Mutating a nanobody against an M15 family peptidase

The target was an M15 family peptidase from Gammaproteobacteria, or possibly one domain of it. Its site combined helices and loops, with polar side chains lying beside hydrophobic ones.

Target sequence: MPKFSPTSLERLATCHEDLQVLFSEIIKDCDCSILIGHRNQQDQDVAYVAGKSTLLFPHSKHNRLPAFAVDVAPYPIKWEEYNQFYYLGGLVVGTAIKLFKEGRMKHRLRWGGDWNRNHQVSDQTFNDLVHFELVEGDDG

Starting nanobody: QVQLVETGGGLVQPGGSLRLSCTASGFDDDIEYETWYRQAPGKQRELVAVISMFGSKTNYTDSVRGRFTISRDNTKNMVYLQMNSLKPEDTAVYYCNVYSSDSWGQGTQVTVSS

Folding the sequences together gives this model.
């Protein structure tokens, strides 16, 4: 039975409760690593320079405290095995839908592999397969 | 405990080249970025280059773009900074880093002097 490392637990603890609930369910059956929770300004500047984020601090959902975004990868991670990232993404999105309907999450989820949340992964021109974020209000 | 060991620094004439290496160990989890920073005497540490683990994308601060190249060898868990066309302004201690700014190695000194 998979468990988070201490580092992944620390990263996840910087995130909104909904993300903590979500990934506490995911880890039970699917091993994964929490790569990034909250990003301070220095970390956001790195993400911007890296092209990972198009936003400057404090405009990313990672910059919130608690963070409204989290980056997660399958474990063990093999960056070239894109199918494993899509599999995890589908599982996470499906679980989030169920948890939202059950009232266990208060926000809907958006995944970087499906930015417009239409359950199609082939209709996008920009993909951030590790990125998951909470949707605020009625805009999702 | 994350341990970072930078090597490859030295004294070089303007226009010369150096290749820095970084080994990172002691992780209990995965990382998303690897970076190089530098710090000249009396100045703040500044970002030089970054490589994203996903897609192997690279980027650079303007002052080194076109002269420096960051790269990674996943089989050896090593990251490199190839520095060409070195200038006196590049004189600094160079540090590699992963994700968090809280874990730093000793760095490696690069001195560009005629």
């Amino acid at each position: 039975m998979p468990k988070f490392s201490p580092t992944s637990l620390e990263r996840l603890a910087t995130c909104h409760e909904d993300l903590q609930v979500l990934f506490s369910e995911i880890i039970k059956d699917c091993d994964c690593s929490i790569l990034i929770g909250h990003r301070n300004q220095q970390d956001q500047d790195v993400a911007y320079v890296a092209g990972k984020s198009t936003l400057l601090f404090p405009h990313s959902k990672h910059n919130r405290l608690p963070a409204f975004a989290v980056d997660v990868a399958p474990y063990p991670i093999k960056w070239e095995e894109y199918n494993q990232f899509y599999y995890l993404g589908g599982l996470v999105v499906g679980t989030a839908i169920k948890l939202f309907k059950e009232g266990r999450m208060k926000h809907r989820l958006r995944w970087g592999g499906d930015w417009n949340r239409n359950h199609q992964v082939s209709d996008q021109t920009f993909n951030d397969l590790v990125h998951f974020e909470l949707v605020e209000g009625d805009d999702g | 405990q994350v341990q970072l060991v930078e090597t490859g620094g030295g004294l070089v004439q303007p226009g010369g080249s150096l290749r820095l290496s970084c080994t990172a160990s002691g992780f209990d989890d995965d990382i998303e970025y690897e970076t190089w920073y530098r710090q000249a005497p009396g100045k703040q540490r500044e970002l030089v280059a970054v490589i994203s683990m996903f897609g192997s994308k690279t980027n650079y601060t303007d002052s080194v773009r076109g002269r420096f190249t960051i790269s990674r060898d996943n089989t050896k868990n090593m990251v490199y900074l190839q520095m060409n066309s070195l200038k006196p302004e590049d004189t600094a201690v160079y540090y590699c880093n992963v994700y968090s700014s809280d874990s730093w190695g000793q760095g490696t000194q690069v001195t560009v002097s005629s």

All structures were modelled, and each mutation's effect on binding was computed rather than measured. Residues are numbered sequentially along each chain, not by an antibody scheme.

Of the binder's three variable loops, CDR1 initially faced target residues including T7, R11, L35 and K52, while CDR2 reached target V49 and W79. Each mutant was made from the best binder so far, called the working design.

The first mutation, Y99Q, replaced a CDR3 tyrosine that only grazed target R11. Predicted affinity increased, and the mutant became the working design. The glutamine hydrogen-bonded to the backbone of target L35 and lay against target I36, which binder Y33 no longer touched. In this pose, it probably made better use of a nearly idle position.

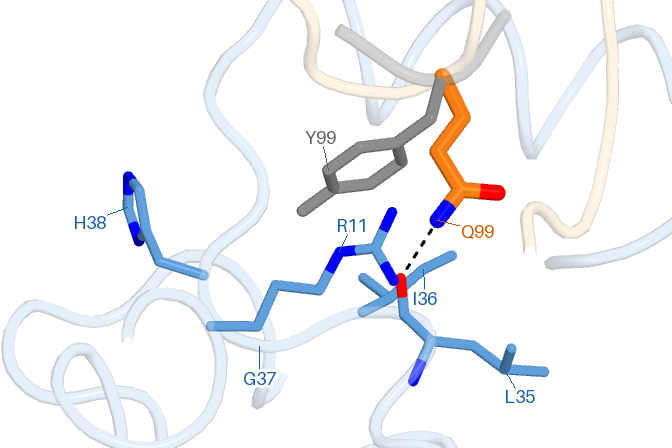
Y99Q near target R11, L35 and I36, with the old side chain gray, the new one orange and target residues blue. Here and below, any dashes link polar atoms that lie close in one sampled model; the description keeps to bonds found in a majority of the models.

F54R changed a CDR2 phenylalanine nestled against target W79, Y82 and F85. The mutant underperformed badly in silico and was discarded. It could not be placed reliably on the target, plausibly because this pose put a charge into an aromatic cluster.

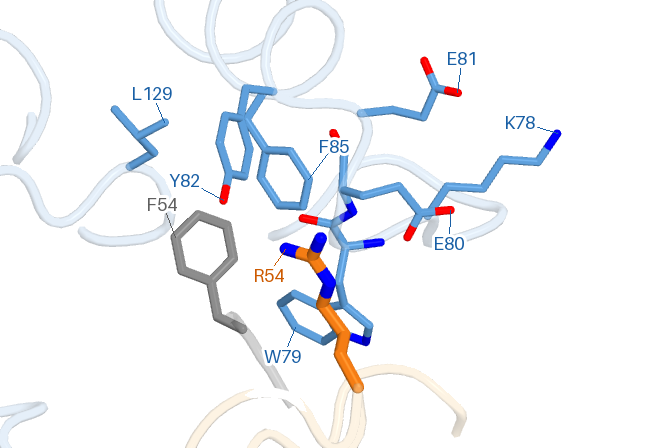
F54R beside target W79, Y82 and F85.

D28N+D29G+D30T+E32D altered CDR1, where D28 and D29 hydrogen-bonded around target S5 and T7, D30 bonded to target R11 and S33, and E32 formed a salt bridge with target K52. Predicted affinity fell sharply, and the set was dropped. No dependable pose emerged. Disruption of the polar network was a likely cause, though no single mutation could be blamed.

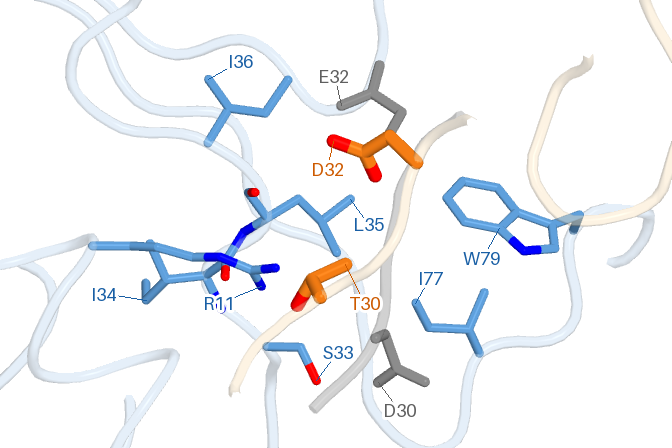
E32D and D30T with target R11, S33 and L35.

D28Y+D29W+N59V replaced the aspartates facing target S5 and T7, along with a CDR2 asparagine that touched target V49 and hydrogen-bonded to its backbone. This combination was predicted to impair binding severely and was rejected. Its position on the target was uncertain; added bulk and lost hydrogen bonds could both have contributed.

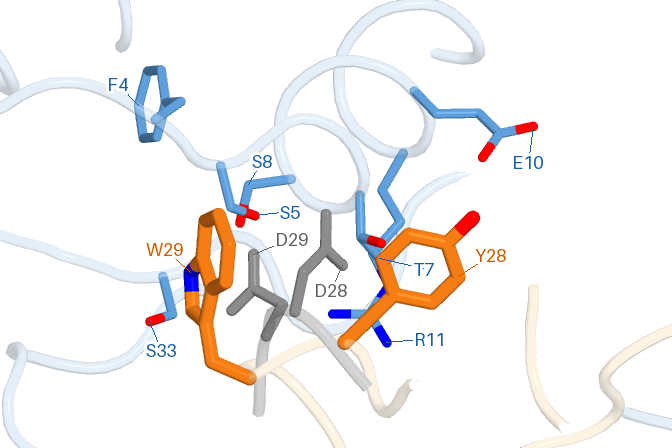
D29W and D28Y near target S5, T7 and S8.

In D28E+S101N, the old aspartate bonded to target S5 and T7, while the CDR3 serine had no lasting contact. The mutant outperformed the working design in silico and replaced it. Neither new residue held a steady contact, and CDR1 shed some others, but the backbone of binder S100 gained a hydrogen bond to target D43. The benefit may therefore have been indirect.

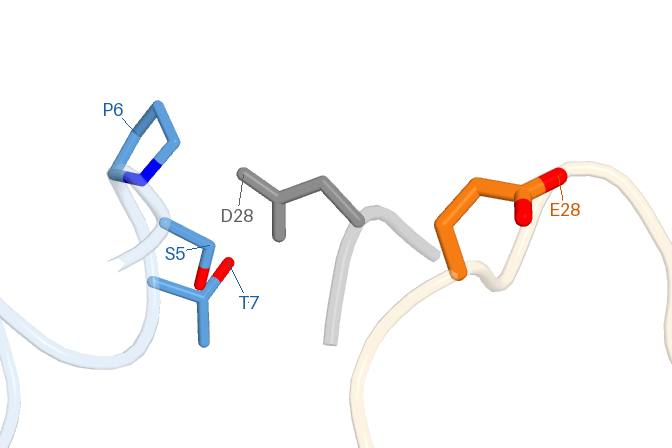
D28E beside target S5, P6 and T7.

N59F exchanged the asparagine bonded to the backbone of target V49 for an aromatic ring. A large decrease in predicted affinity followed, so N59 stayed. No trustworthy pose was found. The phenylalanine side chain cannot donate a hydrogen bond, and its size might also have interfered.

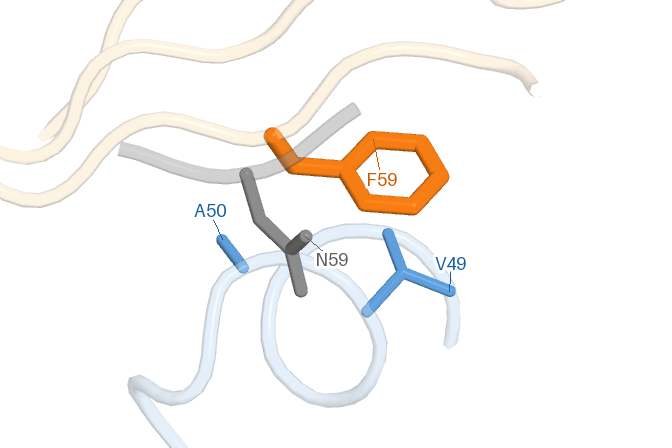
N59F with target V49 and A50.

D30V+E32Y removed the aspartate bonded to target R11 and S33 and the glutamate paired with target K52. The mutant underperformed by a wide margin in silico and was set aside. Both new side chains lay against target L35 and W79, but the old polar contacts vanished, as did CDR3's hydrogen bonds to target L35 and D43. The added packing apparently could not repay those losses.

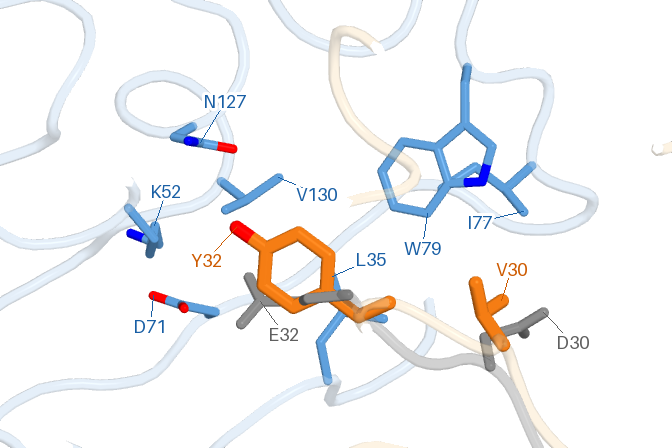
E32Y and D30V among target L35, K52, I77 and W79.

F54R was then tried on the current working design, whose phenylalanine touched target W79, Y82, F85 and L129. Predicted affinity again dropped steeply, and the mutant was discarded. With no reliable pose, a mismatch between charge and hydrophobic surroundings remained only an inference.

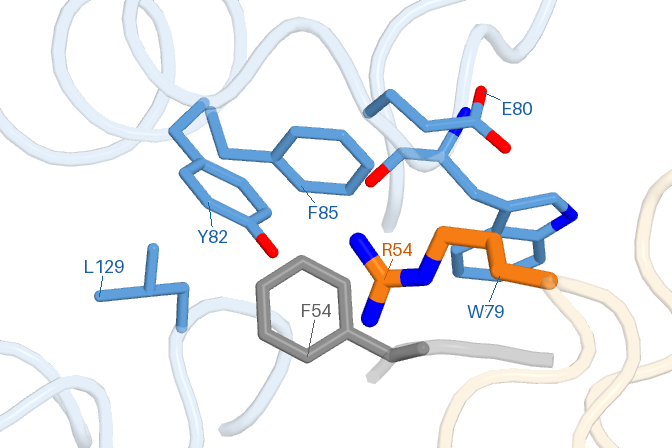
F54R near target W79, Y82, F85 and L129.

D29E+D30L changed one aspartate contacting target S5 and T7 and another contacting target R11, S33 and I77. The pair was predicted to impair binding and was not kept. E29 added hydrogen bonds to target S8 and S33. L30 retained the contacts with target R11 and I77 but lost the bond to S33, and binder L47 parted from target V46. These losses may have outweighed the gains.

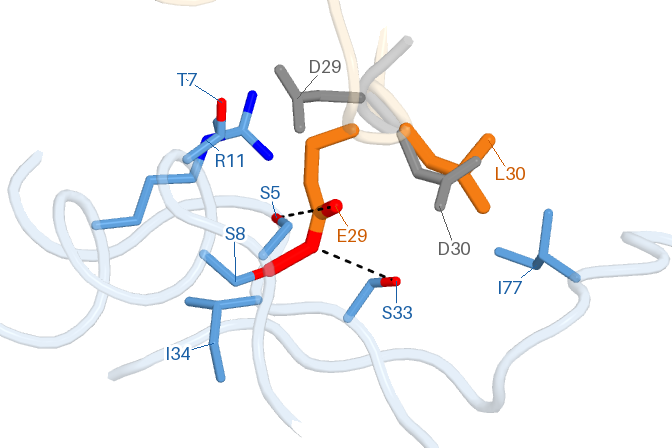
D29E and D30L with target S5, R11, S33 and I77.

D30F altered only the aspartate that bonded to target R11 and S33. Predicted affinity decreased greatly, leaving D30 in place. The mutant could not be positioned with confidence. Alongside the mutants carrying threonine, valine or leucine here, it suggested a preference for a small acidic side chain.

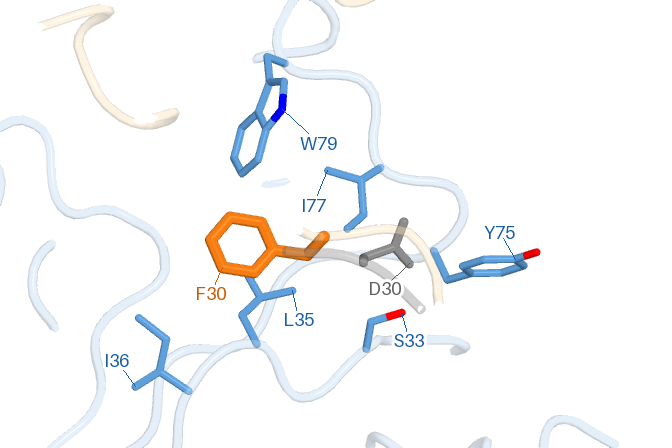
D30F beside target S33, L35 and I77.

E32M+Q99Y+S100G came next. E32 paired with target K52 but sat near the like-charged target D71, while Q99 and S100 hydrogen-bonded to target L35 and D43, respectively. The mutant outperformed in silico and became the working design.

The pose shifted. M32 rested on target L35, G100 kept a backbone bond to target D43, and the restored Y99 now lay against target I36, R39, D43 and V46, hydrogen-bonding to R39. Binder E28 reached target S5 and T7, binder D30 lost its backbone bond to target R11, and binder F54 was left touching only target W79. A better seat for tyrosine and relief of charge repulsion may both have helped, but their effects were not separated.

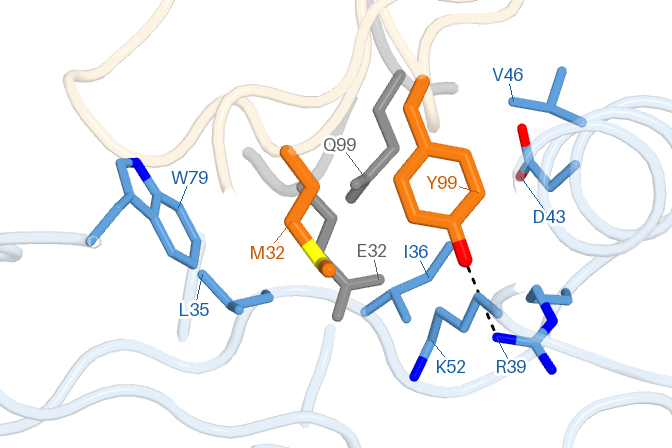
E32M and Q99Y among target L35, I36, R39, D43 and K52.

N59V replaced the asparagine still bonded to the backbone of target V49. It was predicted to impair binding heavily and was rejected. No credible pose resulted. Since both small valine and large phenylalanine fared poorly, the missing amide was a likelier explanation than size.

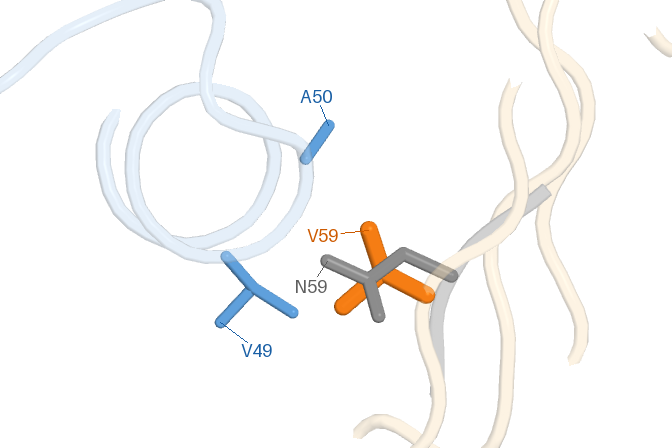
N59V next to target V49 and A50.

In E28G+I31V+S52A, the glutamate had bonded to target S5 and T7, the isoleucine had brushed target W79, and the serine had no regular partner. Predicted affinity was essentially unchanged, and the working design stood. V31 still brushed target W79, while G28 and A52 made no stable contact, suggesting that the glutamate's bonds were dispensable.

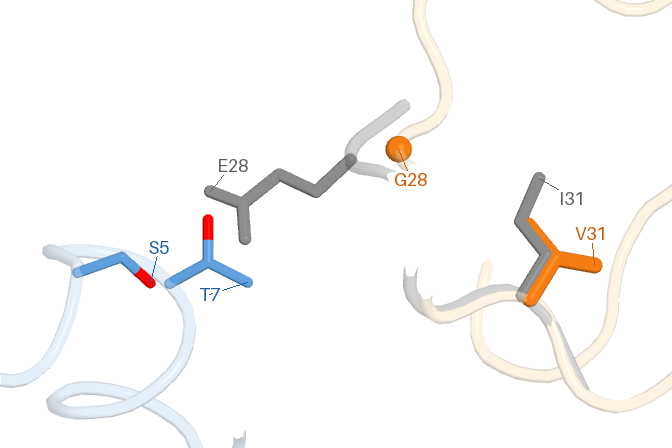
E28G and I31V, shown with target S5 and T7.

G55E+D102G changed a CDR2 glycine skimming target E80 and a CDR3 aspartate that hydrogen-bonded to target N40 near the acidic target D43. The mutant performed about equally in silico and was not adopted. E55 scarcely reached target F126, G102 had no steady partner, and binder E28 lost target T7. At position 102, losing a bond and losing a repulsion may have cancelled out.

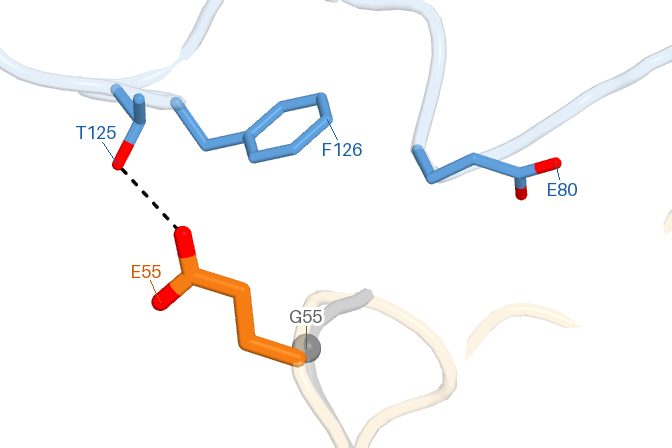
G55E near target E80, T125 and F126.

E28G+F54R+Y99E+D102N involved all three loops. E28 had contacted target S5 and T7, F54 target W79, Y99 the target patch around I36 and R39, and D102 target N40. Predicted affinity fell far below that of the working design, which was retained. R54 stayed against target W79, but N102 made only glancing contacts, and E99 traded the tyrosine's packing for a salt bridge with target K52. Binder M32 and Y33 also lost target L35 and V46, respectively. The lost packing was the likely cost.

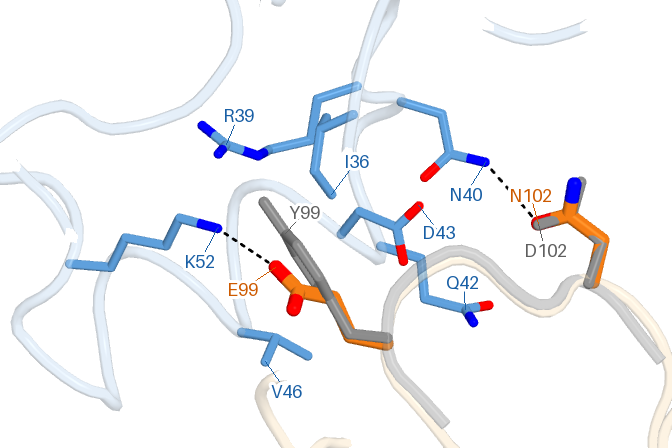
Y99E and D102N with target R39, N40, D43 and K52.

E28G+I31V+F54R+D102N again changed the residues contacting target S5, T7, W79 and N40, this time with the isoleucine that brushed target W79. It was predicted to improve binding and became the working design. G28 and V31 had no lasting contacts, R54 lay against target W79, and N102 kept the bond to target N40 without placing a negative charge near target D43.

Arginine was probably tolerated because the shifted pose had drawn it away from most of the hydrophobic cluster, and a cation can sit favorably on tryptophan. No mutation could be credited alone, but the comparison pointed to Y99E as the previous mutant's main liability.

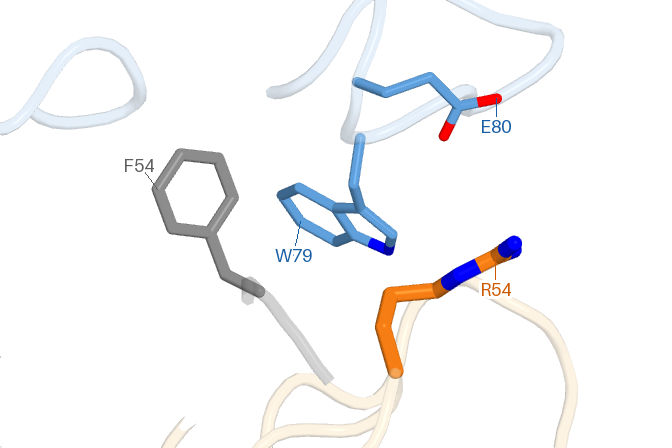
F54R beside target W79 and E80.

D29V+Y33F+N101F replaced an aspartate grazing target I77 and W79, a tyrosine against target V46, A50 and K52, and an asparagine whose backbone bonded to target Q42. The mutant strongly underperformed in silico and was dropped. V29 engaged target I77 and W79, and F33 preserved the tyrosine's packing, but CDR3 lost its bonds to target Q42 and N40. That loss may have been responsible, although the other changes could not be excluded.

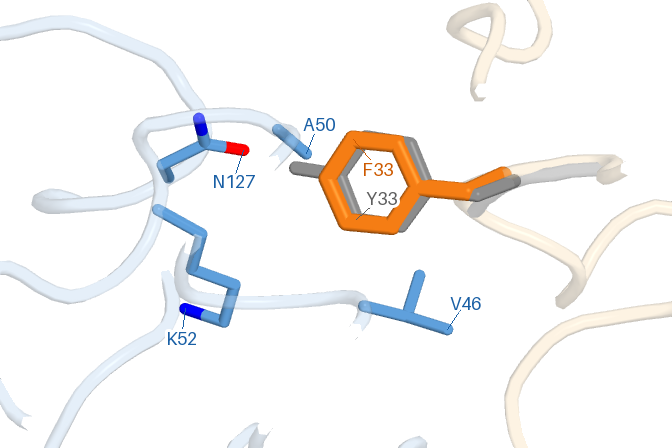
Y33F with target V46, A50 and K52.

The best design overall thus came from E28G+I31V+F54R+D102N. Relative to the starting nanobody it carried D28G+I31V+E32M+F54R+S100G+S101N+D102N, with far higher predicted affinity and a confidently modelled interface.

Final sequence: QVQLVETGGGLVQPGGSLRLSCTASGFGDDVMYETWYRQAPGKQRELVAVISMRGSKTNYTDSVRGRFTISRDNTKNMVYLQMNSLKPEDTAVYYCNVYGNNSWGQGTQVTVSS

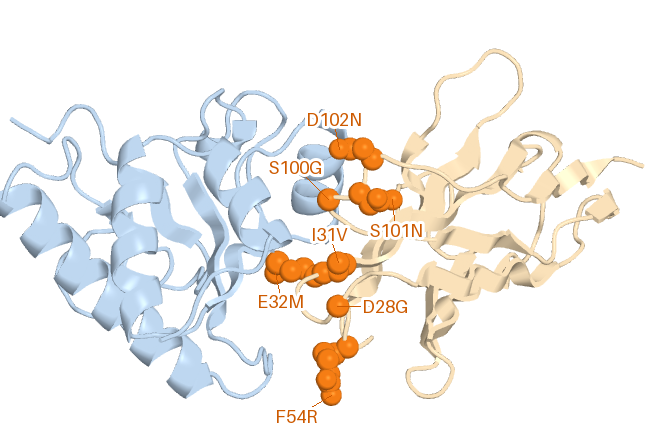
The final complex, with the target pale blue, the binder pale orange and side chains that differ from the start as orange spheres.

The predictions favored a binder that covered the target's hydrophobic surface: tyrosine at 99 against target I36, R39 and V46, methionine at 32 against target L35 and W79, and binder Y33, L47 and V50 along the target helix bearing V46 and V49. Around this packing, they favored asparagine at 59 for the backbone of target V49, aspartate at 30 for a salt bridge with target R11, and binder residues 100 to 102 hydrogen-bonding to target D43, Q42 and N40, with a neutral amide sufficing at 102. Position 28 needed no side chain in the final pose.

The predictions disfavored hydrophobic replacements at binder positions 30 and 59, combinations that stripped CDR3 of its packing or hydrogen bonds, and arginine at 54 while that position sat within the target's aromatic cluster rather than against W79 alone.